# A nanobody against a bacterial acetyltransferase domain

Our target was a maltose/galactoside acetyltransferase domain-containing protein from Gammaproteobacteria, possibly just one domain of it. The site combined a helical stretch near its C-terminus with several neighboring loops.

The target sequence: MITLLKKMIATLHFYSSKAWVKLLIFCYGAMFQKIGKNVIFNPVNSIFTYANIQLGNHIFIGGKAWFSGEINIGNYVMFGPGVTILGGDHEYKNLEKPMFFVKDNAGRSSAVHIEDDVWVGANVTILKGVRIKRGAIVAAGSLVNKDVEAFEIVGGVPAKVLTQRFNAEDKQIYLTNIMNWEQQNER

The starting nanobody: QVQLQESGGGLVQAGGSLRLSCAASGSISSFNATGWYRQAPGKLRELVAAIFKYGETVYADSVKGRFTISRDNAKNTVYLQMNSLKAEDTAVYYCNASLLTDDGFRNYWGQGTQVTVSS

The two are predicted to dock like this:
């Protein structure tokens, strides 16, 4: 009798918890400037400047994210946990007063762009104005302070090109197959 | 509903050039990919060239170096510049565009434009 009651309580807790998480994602997701279909993120342990962030479709954002500034994210993007995007900086060349007292406007920031089919590893930091182009991969723990070209794999502090995801022939095959895959997944 | 309208087909001598246009009723900058397929009599429809959302291009091996795909987002038009045309390029050319929607991918097709290359 007691064992059966314990199982019933555990089952109720499990489904209530799943429903609560889905509700949180739905409610917090509405605060983004734009959010597409099938976007997973953890609003409880992450910080977003929501209204300045546009998200496409099919995005996974690992926990403990910190996304600030103007950010545009495309489709099929994966972020490991602990990724930081810093869309702005602070004035540091004022000759008259310490940096703390220098008023800085958000309009000095440059948007961060993350294109389709990008994978950003855990604990990556991305600085303002960076564009991570289609199909690129950023190794975990990297600092990205410059644009990443399409299909590059980069890593380090600061990030440098480690290799290419595809040679030229395989890239053509991949892009052709993506065209066909999109047609097969119509609906 | 997006509508695609091809133009620029016709009859041309071998070695000549044509430029195909595909005008879209919606913003082409939002499409995942836009491109050209062709179908010759008795053959399967094949990809000729495509331009992706972020500017990547692909070409069939048979047209590399002769054909160039481009787009003008302000005019919502995709172009296929076809140079050094061969008899083997004779086909109906179809414009295609793909868009990711709430329900998945949507593919839009034009009605086709005939390209005939005479020797």

All the structures and binding effects we will discuss came from computer prediction, not from laboratory measurement. Residues are numbered sequentially along each chain, without an antibody numbering scheme.

At the outset, the nanobody's A33, Y37, L47, A50 and F52 surrounded M179 on the target helix. Its CDR2 also reached the target's E115, D116, R134 and Q172, while CDR3 lay against N57, N75 and the tail. Each variant was built on the working design, the best one up to that point, and compared with it.

## F52Y+Y54R

We began in CDR2, where F52 rested on the target's L175 and M179. Y54 lay against the target's E115, D116 and R134, hydrogen bonding to D116.

This variant came out far behind in the prediction, with no reliable binding pose. A new hydroxyl may have suited the greasy helix poorly, or arginine may have been a poor replacement for a flat ring beside R134.

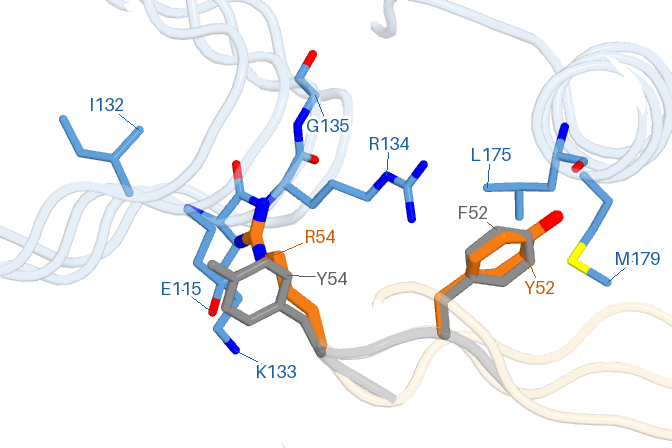
F52Y+Y54R overlaid on the earlier pose near target E115, R134, L175 and M179, with old side chains gray, new ones orange and target residues blue. These views use one predicted model apiece and draw its polar contacts as dashes; the text counts only contacts that most of the models share.

## T57E+R106K

In CDR2, T57 hydrogen bonded through its backbone to the target's Q172. In CDR3, R106 only grazed the target's E186.

The prediction was essentially unchanged, so the working design stayed. E57 lost the bond and just brushed target L175, while K106 kept the charge and faint contact of arginine. New packing by V58 on target T176 and D102 on target K37 may have offset the loss.

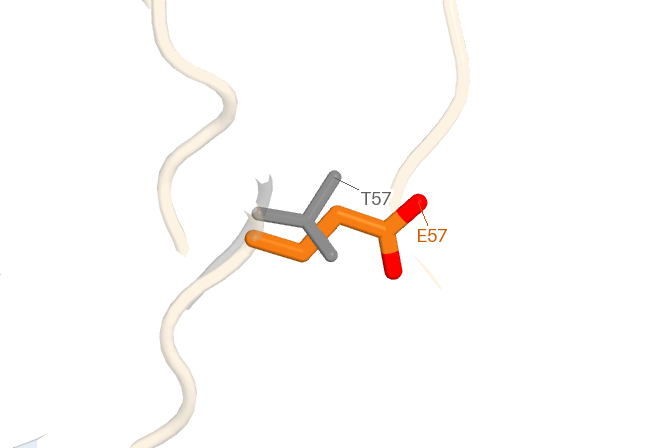
T57E, with no target residue close enough to draw.

## D103R+R106G

Both CDR3 positions were peripheral: D103 skimmed the target's K37 and R187, and R106 its E186.

The pair was predicted to stabilize the complex and became the working design. Neither new residue touched the target steadily. Instead, L100 and F105 gained packing on target E186, and F105 on Q183, while Y37, S98 and D102 lost contacts. Perhaps glycine let the loop settle differently, but the contacts offered no clear explanation.

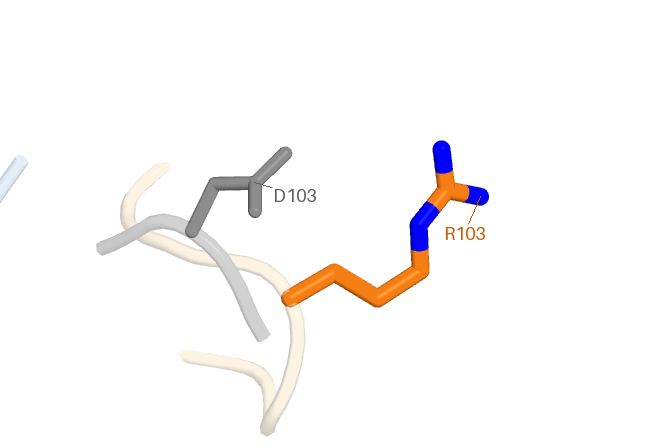
D103R, with the old binder overlaid on the new pose and no target residue within drawing range.

## L100S+G104E

Also in CDR3, L100 sat against the target's N57, N75 and E186, and G104 had fleeting contact with its K37 and R187.

Here the variant fell behind in the prediction. S100 hydrogen bonded to target N57 but gave up leucine's packing, E104 found no steady partner, and F105 slipped off target E182 and Q183. New hydrogen bonds apparently could not make up for the lost packing.

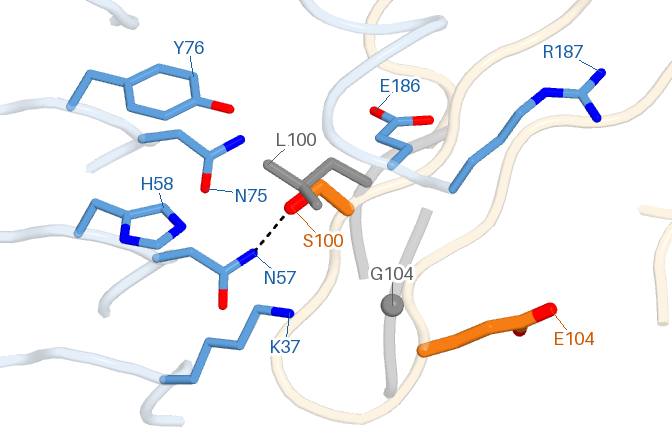
L100S+G104E among target K37, N57, N75, E186 and R187.

## L100F+G104T

The same positions changed again, starting from leucine on the target's N57, N75 and E186 and glycine at the fringe.

This variant came out ahead in the prediction and was carried forward. F100 kept all of leucine's partners and added target Y76, while T104 only brushed R187. R103 now lay against target G36 and K37. A broad ring plausibly covered these loops better, though threonine may also have helped by restraining CDR3.

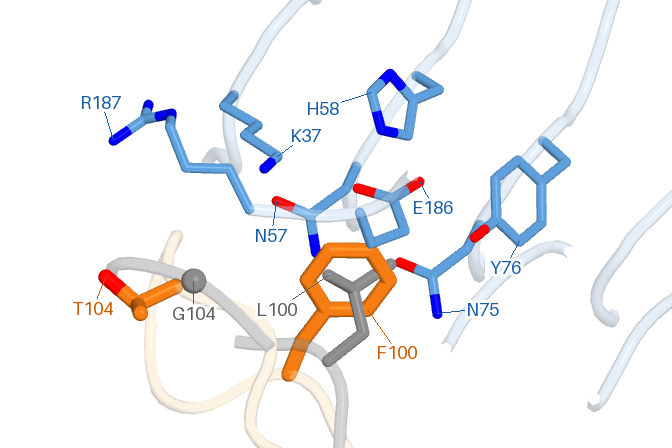
L100F+G104T beside target N57, N75, Y76, E186 and R187.

## Y54Q+F100Q

Glutamine replaced two rings. Y54 touched the target's E115, D116 and R134, hydrogen bonding to D116's side chain and backbone. F100 covered the target's N57, N75, Y76 and E186.

The change was predicted to destabilize the complex severely, and no dependable pose emerged. Glutamine can hydrogen bond, but it probably lacked the rigid surface that the rings supplied.

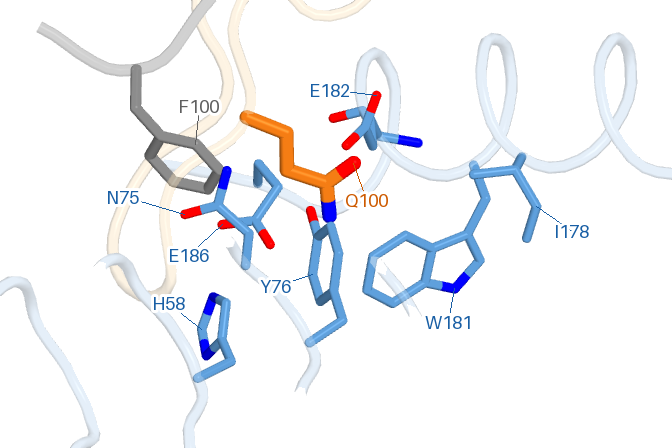
F100Q overlaid on the earlier pose near target N75, Y76, E182 and E186.

## F100L+R103D

These substitutions restored two starting residues. F100 lay on the target's N57, N75, Y76 and E186, while R103 rested on its G36 and K37 and hydrogen bonded to the backbone of its I35.

The prediction put this variant far behind. L100 held only target N57 and E186, and D103 made no lasting contact. Aspartate might seem a natural partner for K37, but arginine's reach and backbone bond apparently suited this loop better. The smaller side chain at 100 could equally have been responsible.

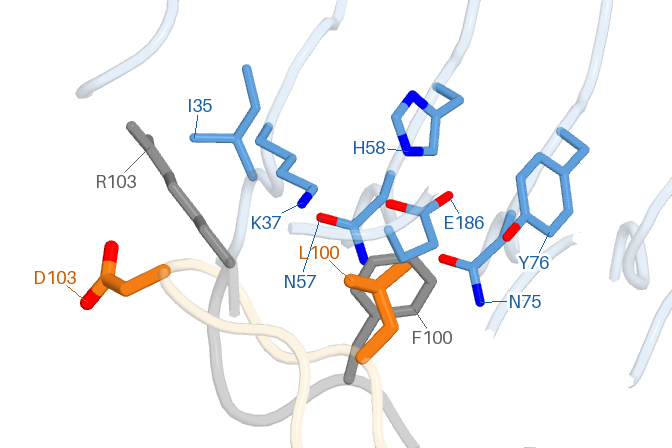
F100L+R103D near target I35, K37, N57, N75 and E186.

## K53R+V58G

Back in CDR2, K53 hardly reached the target's N75 and D116, and V58 leaned on its Q172.

Together, these substitutions were predicted to stabilize the complex, giving a new working design. R53 remained marginal, and G58 only skimmed target Q172, L175 and T176. Elsewhere, Y37 gained a hydrogen bond to target N180, L47 packed on N180, and F52 reached R134. Meanwhile Y54 lost its D116 bond and R134 packing, and F100 left Y76. Removing valine may have let the nanobody reseat on the helix, although its effect was never separated from that of K53R.

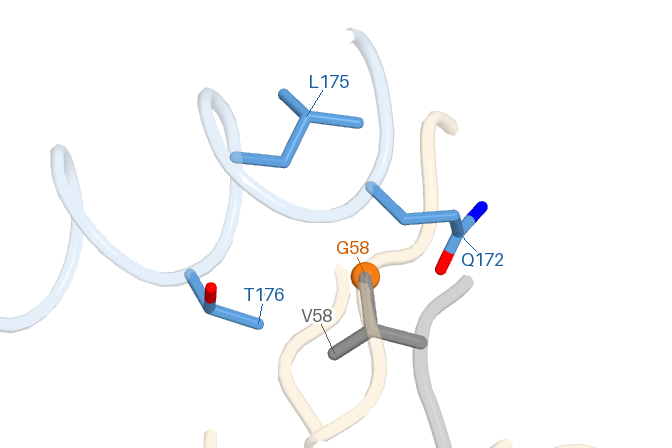
V58G facing target Q172, L175 and T176.

## S98R+N107I

In CDR3, S98 made only slight contact with the target's E182, and N107 hydrogen bonded to its Q183.

This variant ended up behind in the prediction. Yet R98 formed a salt bridge with target E182, packed on M179, and hydrogen bonded to Q183 and M179's backbone. I107 touched Q183 but could not bond to it. The nanobody's N96 also lost its Q183 bond, and Y37 and L47 let go of target N180. The new contacts seemed to come at the expense of a better existing network.

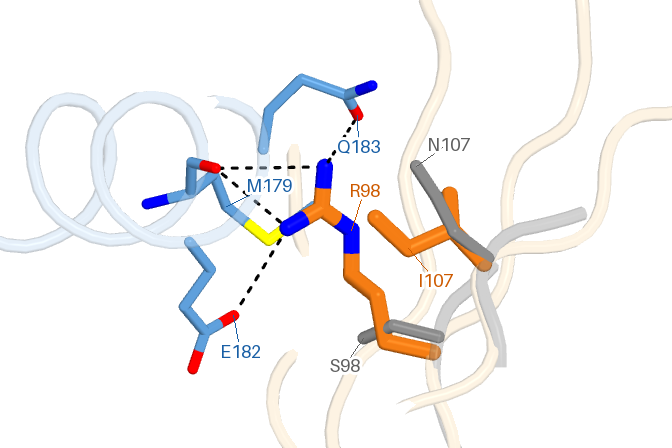
S98R+N107I beside target M179, E182 and Q183.

## G35D+Y54E

Two acids were introduced, one at G35 in CDR1, just within reach of the target's M179, and one at Y54, which now packed only on the target's E115.

Severe destabilization was predicted, with no trustworthy pose. Aspartate may have crowded the hydrophobic pocket around M179, while glutamate risked repulsion from target E115 and D116.

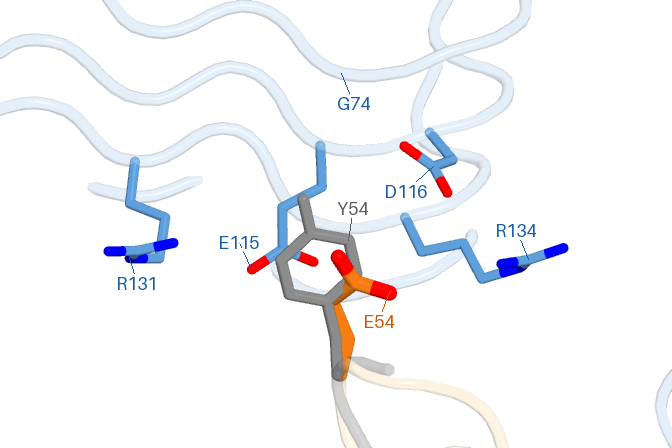
Y54E overlaid on the earlier pose near target E115, D116 and R134.

## F52R+R103Y

By now, F52 lay against the target's R134, L175, I178 and M179, whereas R103 only brushed its I35, G36 and K37.

The variant trailed far behind in the prediction and could not be placed reliably. Arginine at 52 would have put a charge on a hydrophobic patch, next to another arginine. That seemed the likelier cause, though Y103 could have contributed.

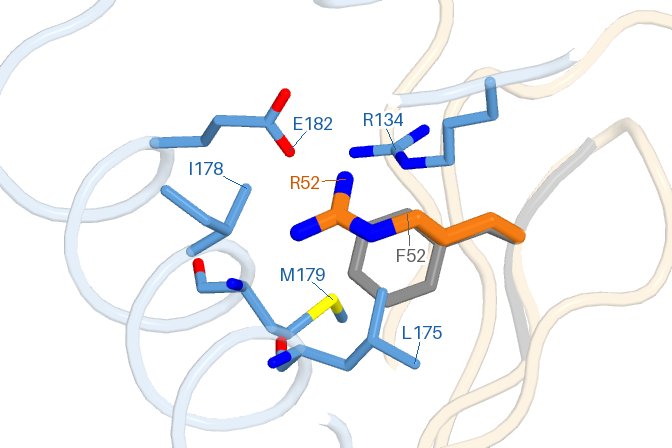
F52R overlaid on the earlier pose among target R134, L175, I178 and M179.

## Y54F+F100I

Next, Y54, resting on the target's E115, lost its hydroxyl. F100, on the target's N57, N75 and E186, became a branched aliphatic residue.

These modest changes were predicted to destabilize the complex greatly, leaving its pose uncertain. Isoleucine may have covered too little surface. Y54 no longer made a steady hydrogen bond, so the contacts did not show why its hydroxyl might matter.

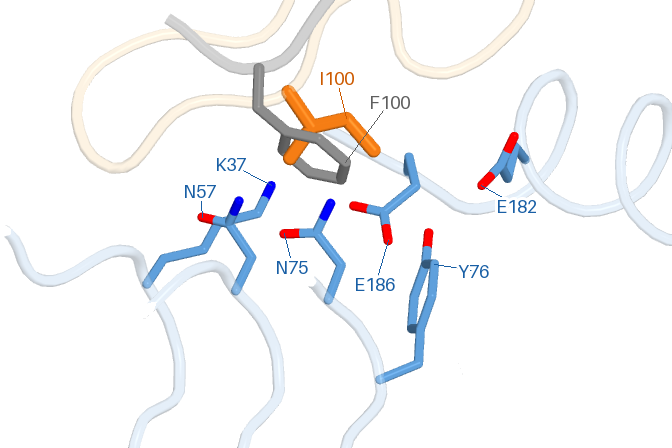
F100I overlaid on the earlier pose near target N57, N75 and E186.

## F52L+Y59H

This pair altered F52, packed on the target's R134, L175, I178 and M179, and Y59, whose backbone bonded to the target's Q172.

It came out far behind in the prediction, without a convincing pose. Leucine was still hydrophobic but perhaps too small to span the patch. Histidine kept the backbone atoms, so any harm from it was probably indirect.

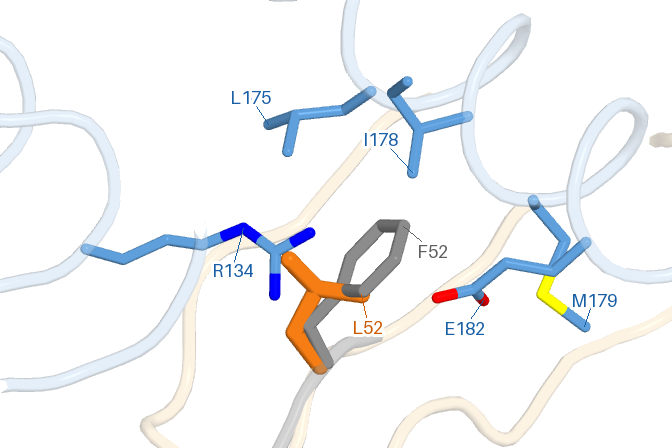
F52L overlaid on the earlier pose beside target R134, L175, I178 and M179.

## F52L+R103Y

Leucine again replaced the ring on the target's R134, L175, I178 and M179, now paired with tyrosine in place of R103 at the edge of the target's I35–K37 loop.

Once more, the complex was predicted to be far less stable, and no pose was credible. Every replacement of F52 had fared this way, suggesting a close fit for phenylalanine, although none was tested alone.

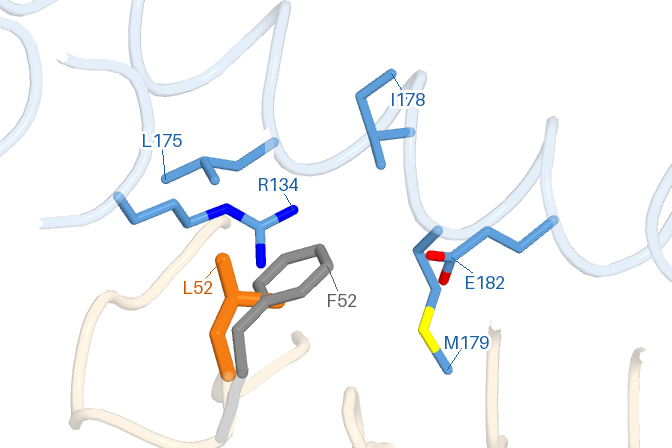
F52L from this variant, overlaid on the earlier pose near target R134, L175, I178 and M179.

## G58N+Y59L

G58 sat lightly against the target's Q172, L175 and T176, and its neighbor Y59 made the backbone bond to Q172.

The prediction left this variant far behind, with its placement unresolved. Asparagine may have crowded the reseated helix. Alternatively, tyrosine may have been needed to position the strand, since both variants lacking it lost their pose.

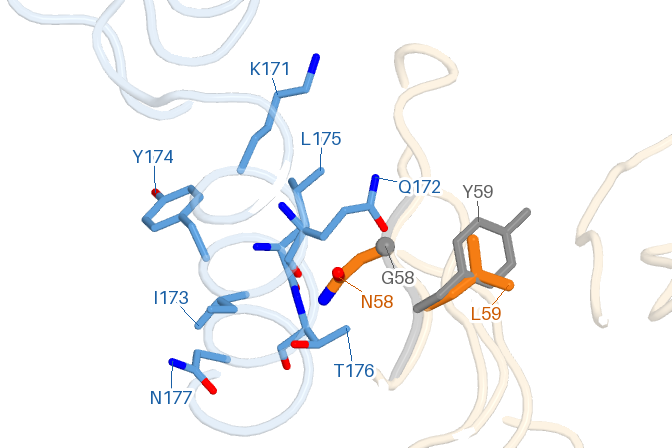
G58N+Y59L overlaid on the earlier pose along target Q172, L175 and T176.

## G35M+F100Y

G35, at the margin of the target's M179, gained a long side chain. F100, against the target's N57, N75 and E186, gained a hydroxyl.

A large destabilization was predicted, and no pose could be trusted. Both an acidic and a hydrophobic replacement at 35 had now accompanied this result, hinting at a lack of room. The extra hydroxyl at 100 might also have fitted poorly.

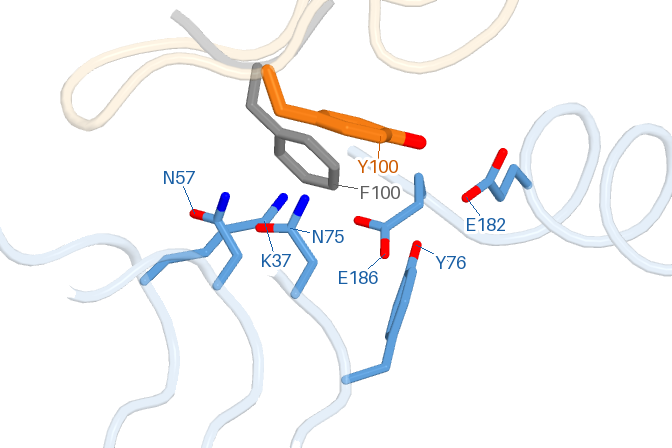
F100Y overlaid on the earlier pose near target N57, N75 and E186.

## F100I+F105R

Both CDR3 phenylalanines were replaced. F100 touched the target's N57, N75 and E186. F105 packed on its E182, E186 and R187, with a backbone-to-backbone bond to R187.

This variant came out behind in the prediction. I100 kept only target N57, and R105 only its packing on R187, with no salt bridge to either glutamate. Ring packing appeared more useful here than complementary charge. Because a pose survived with I100, the earlier loss of pose with Y54F+F100I probably involved Y54F.

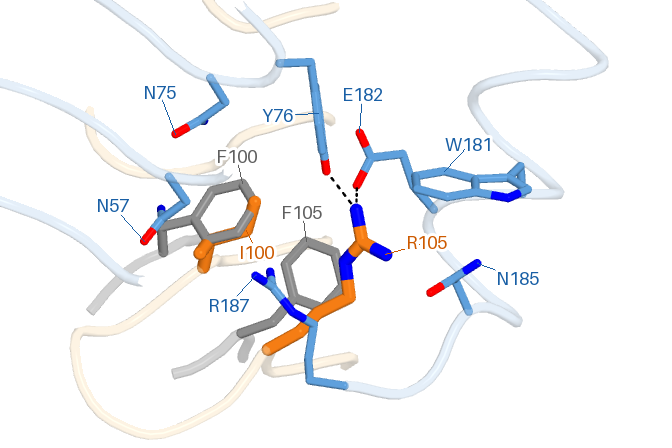
F100I+F105R among target N57, N75, E182 and R187.

## What this target wanted from a binder

The best design carried K53R+V58G+L100F+D103R+G104T+R106G. It came out far ahead of the start in the prediction, with a confidently modelled interface.

Its sequence: QVQLQESGGGLVQAGGSLRLSCAASGSISSFNATGWYRQAPGKLRELVAAIFRYGETGYADSVKGRFTISRDNAKNTVYLQMNSLKAEDTAVYYCNASLFTDRTFGNYWGQGTQVTVSS

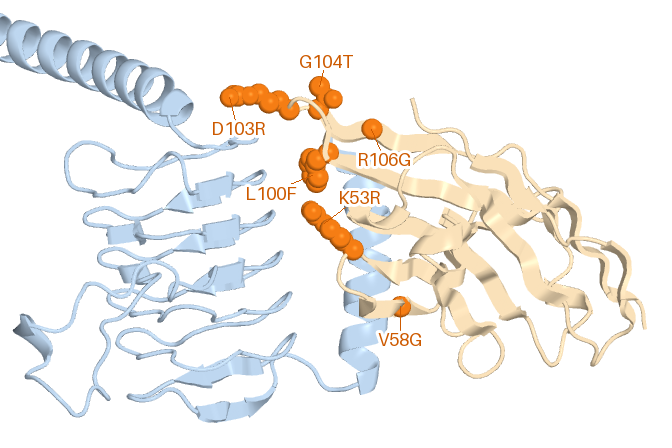
The final complex, with the target pale blue, the nanobody pale orange and side chains that differ from the start as orange spheres.

The predictions favored a hydrophobic pocket for the target's M179, built from the nanobody's A33, L47, A50 and F52. They also favored hydrogen bonds along that helix: the nanobody's T57 and Y59 backbones to target Q172, Y37 to N180, N32 to E182, and N96 and N107 to Q183.

Aromatic rings did much of the packing, even against polar surfaces. The preferred residues were phenylalanine at 52 for the helix, tyrosine at 54 beside target E115, phenylalanine at 100 against target N57, N75 and E186, and phenylalanine at 105 on the tail. Glycine at 35 and 58 appeared to leave useful room, and arginine was favored over aspartate at 103.

Because substitutions always came in pairs, these preferences remained inferences. Taken together, the predictions argued against shrinking the rings or exchanging them for polar or charged residues, against filling the space beside the helix, and against adding a salt bridge at the cost of established hydrogen bonds.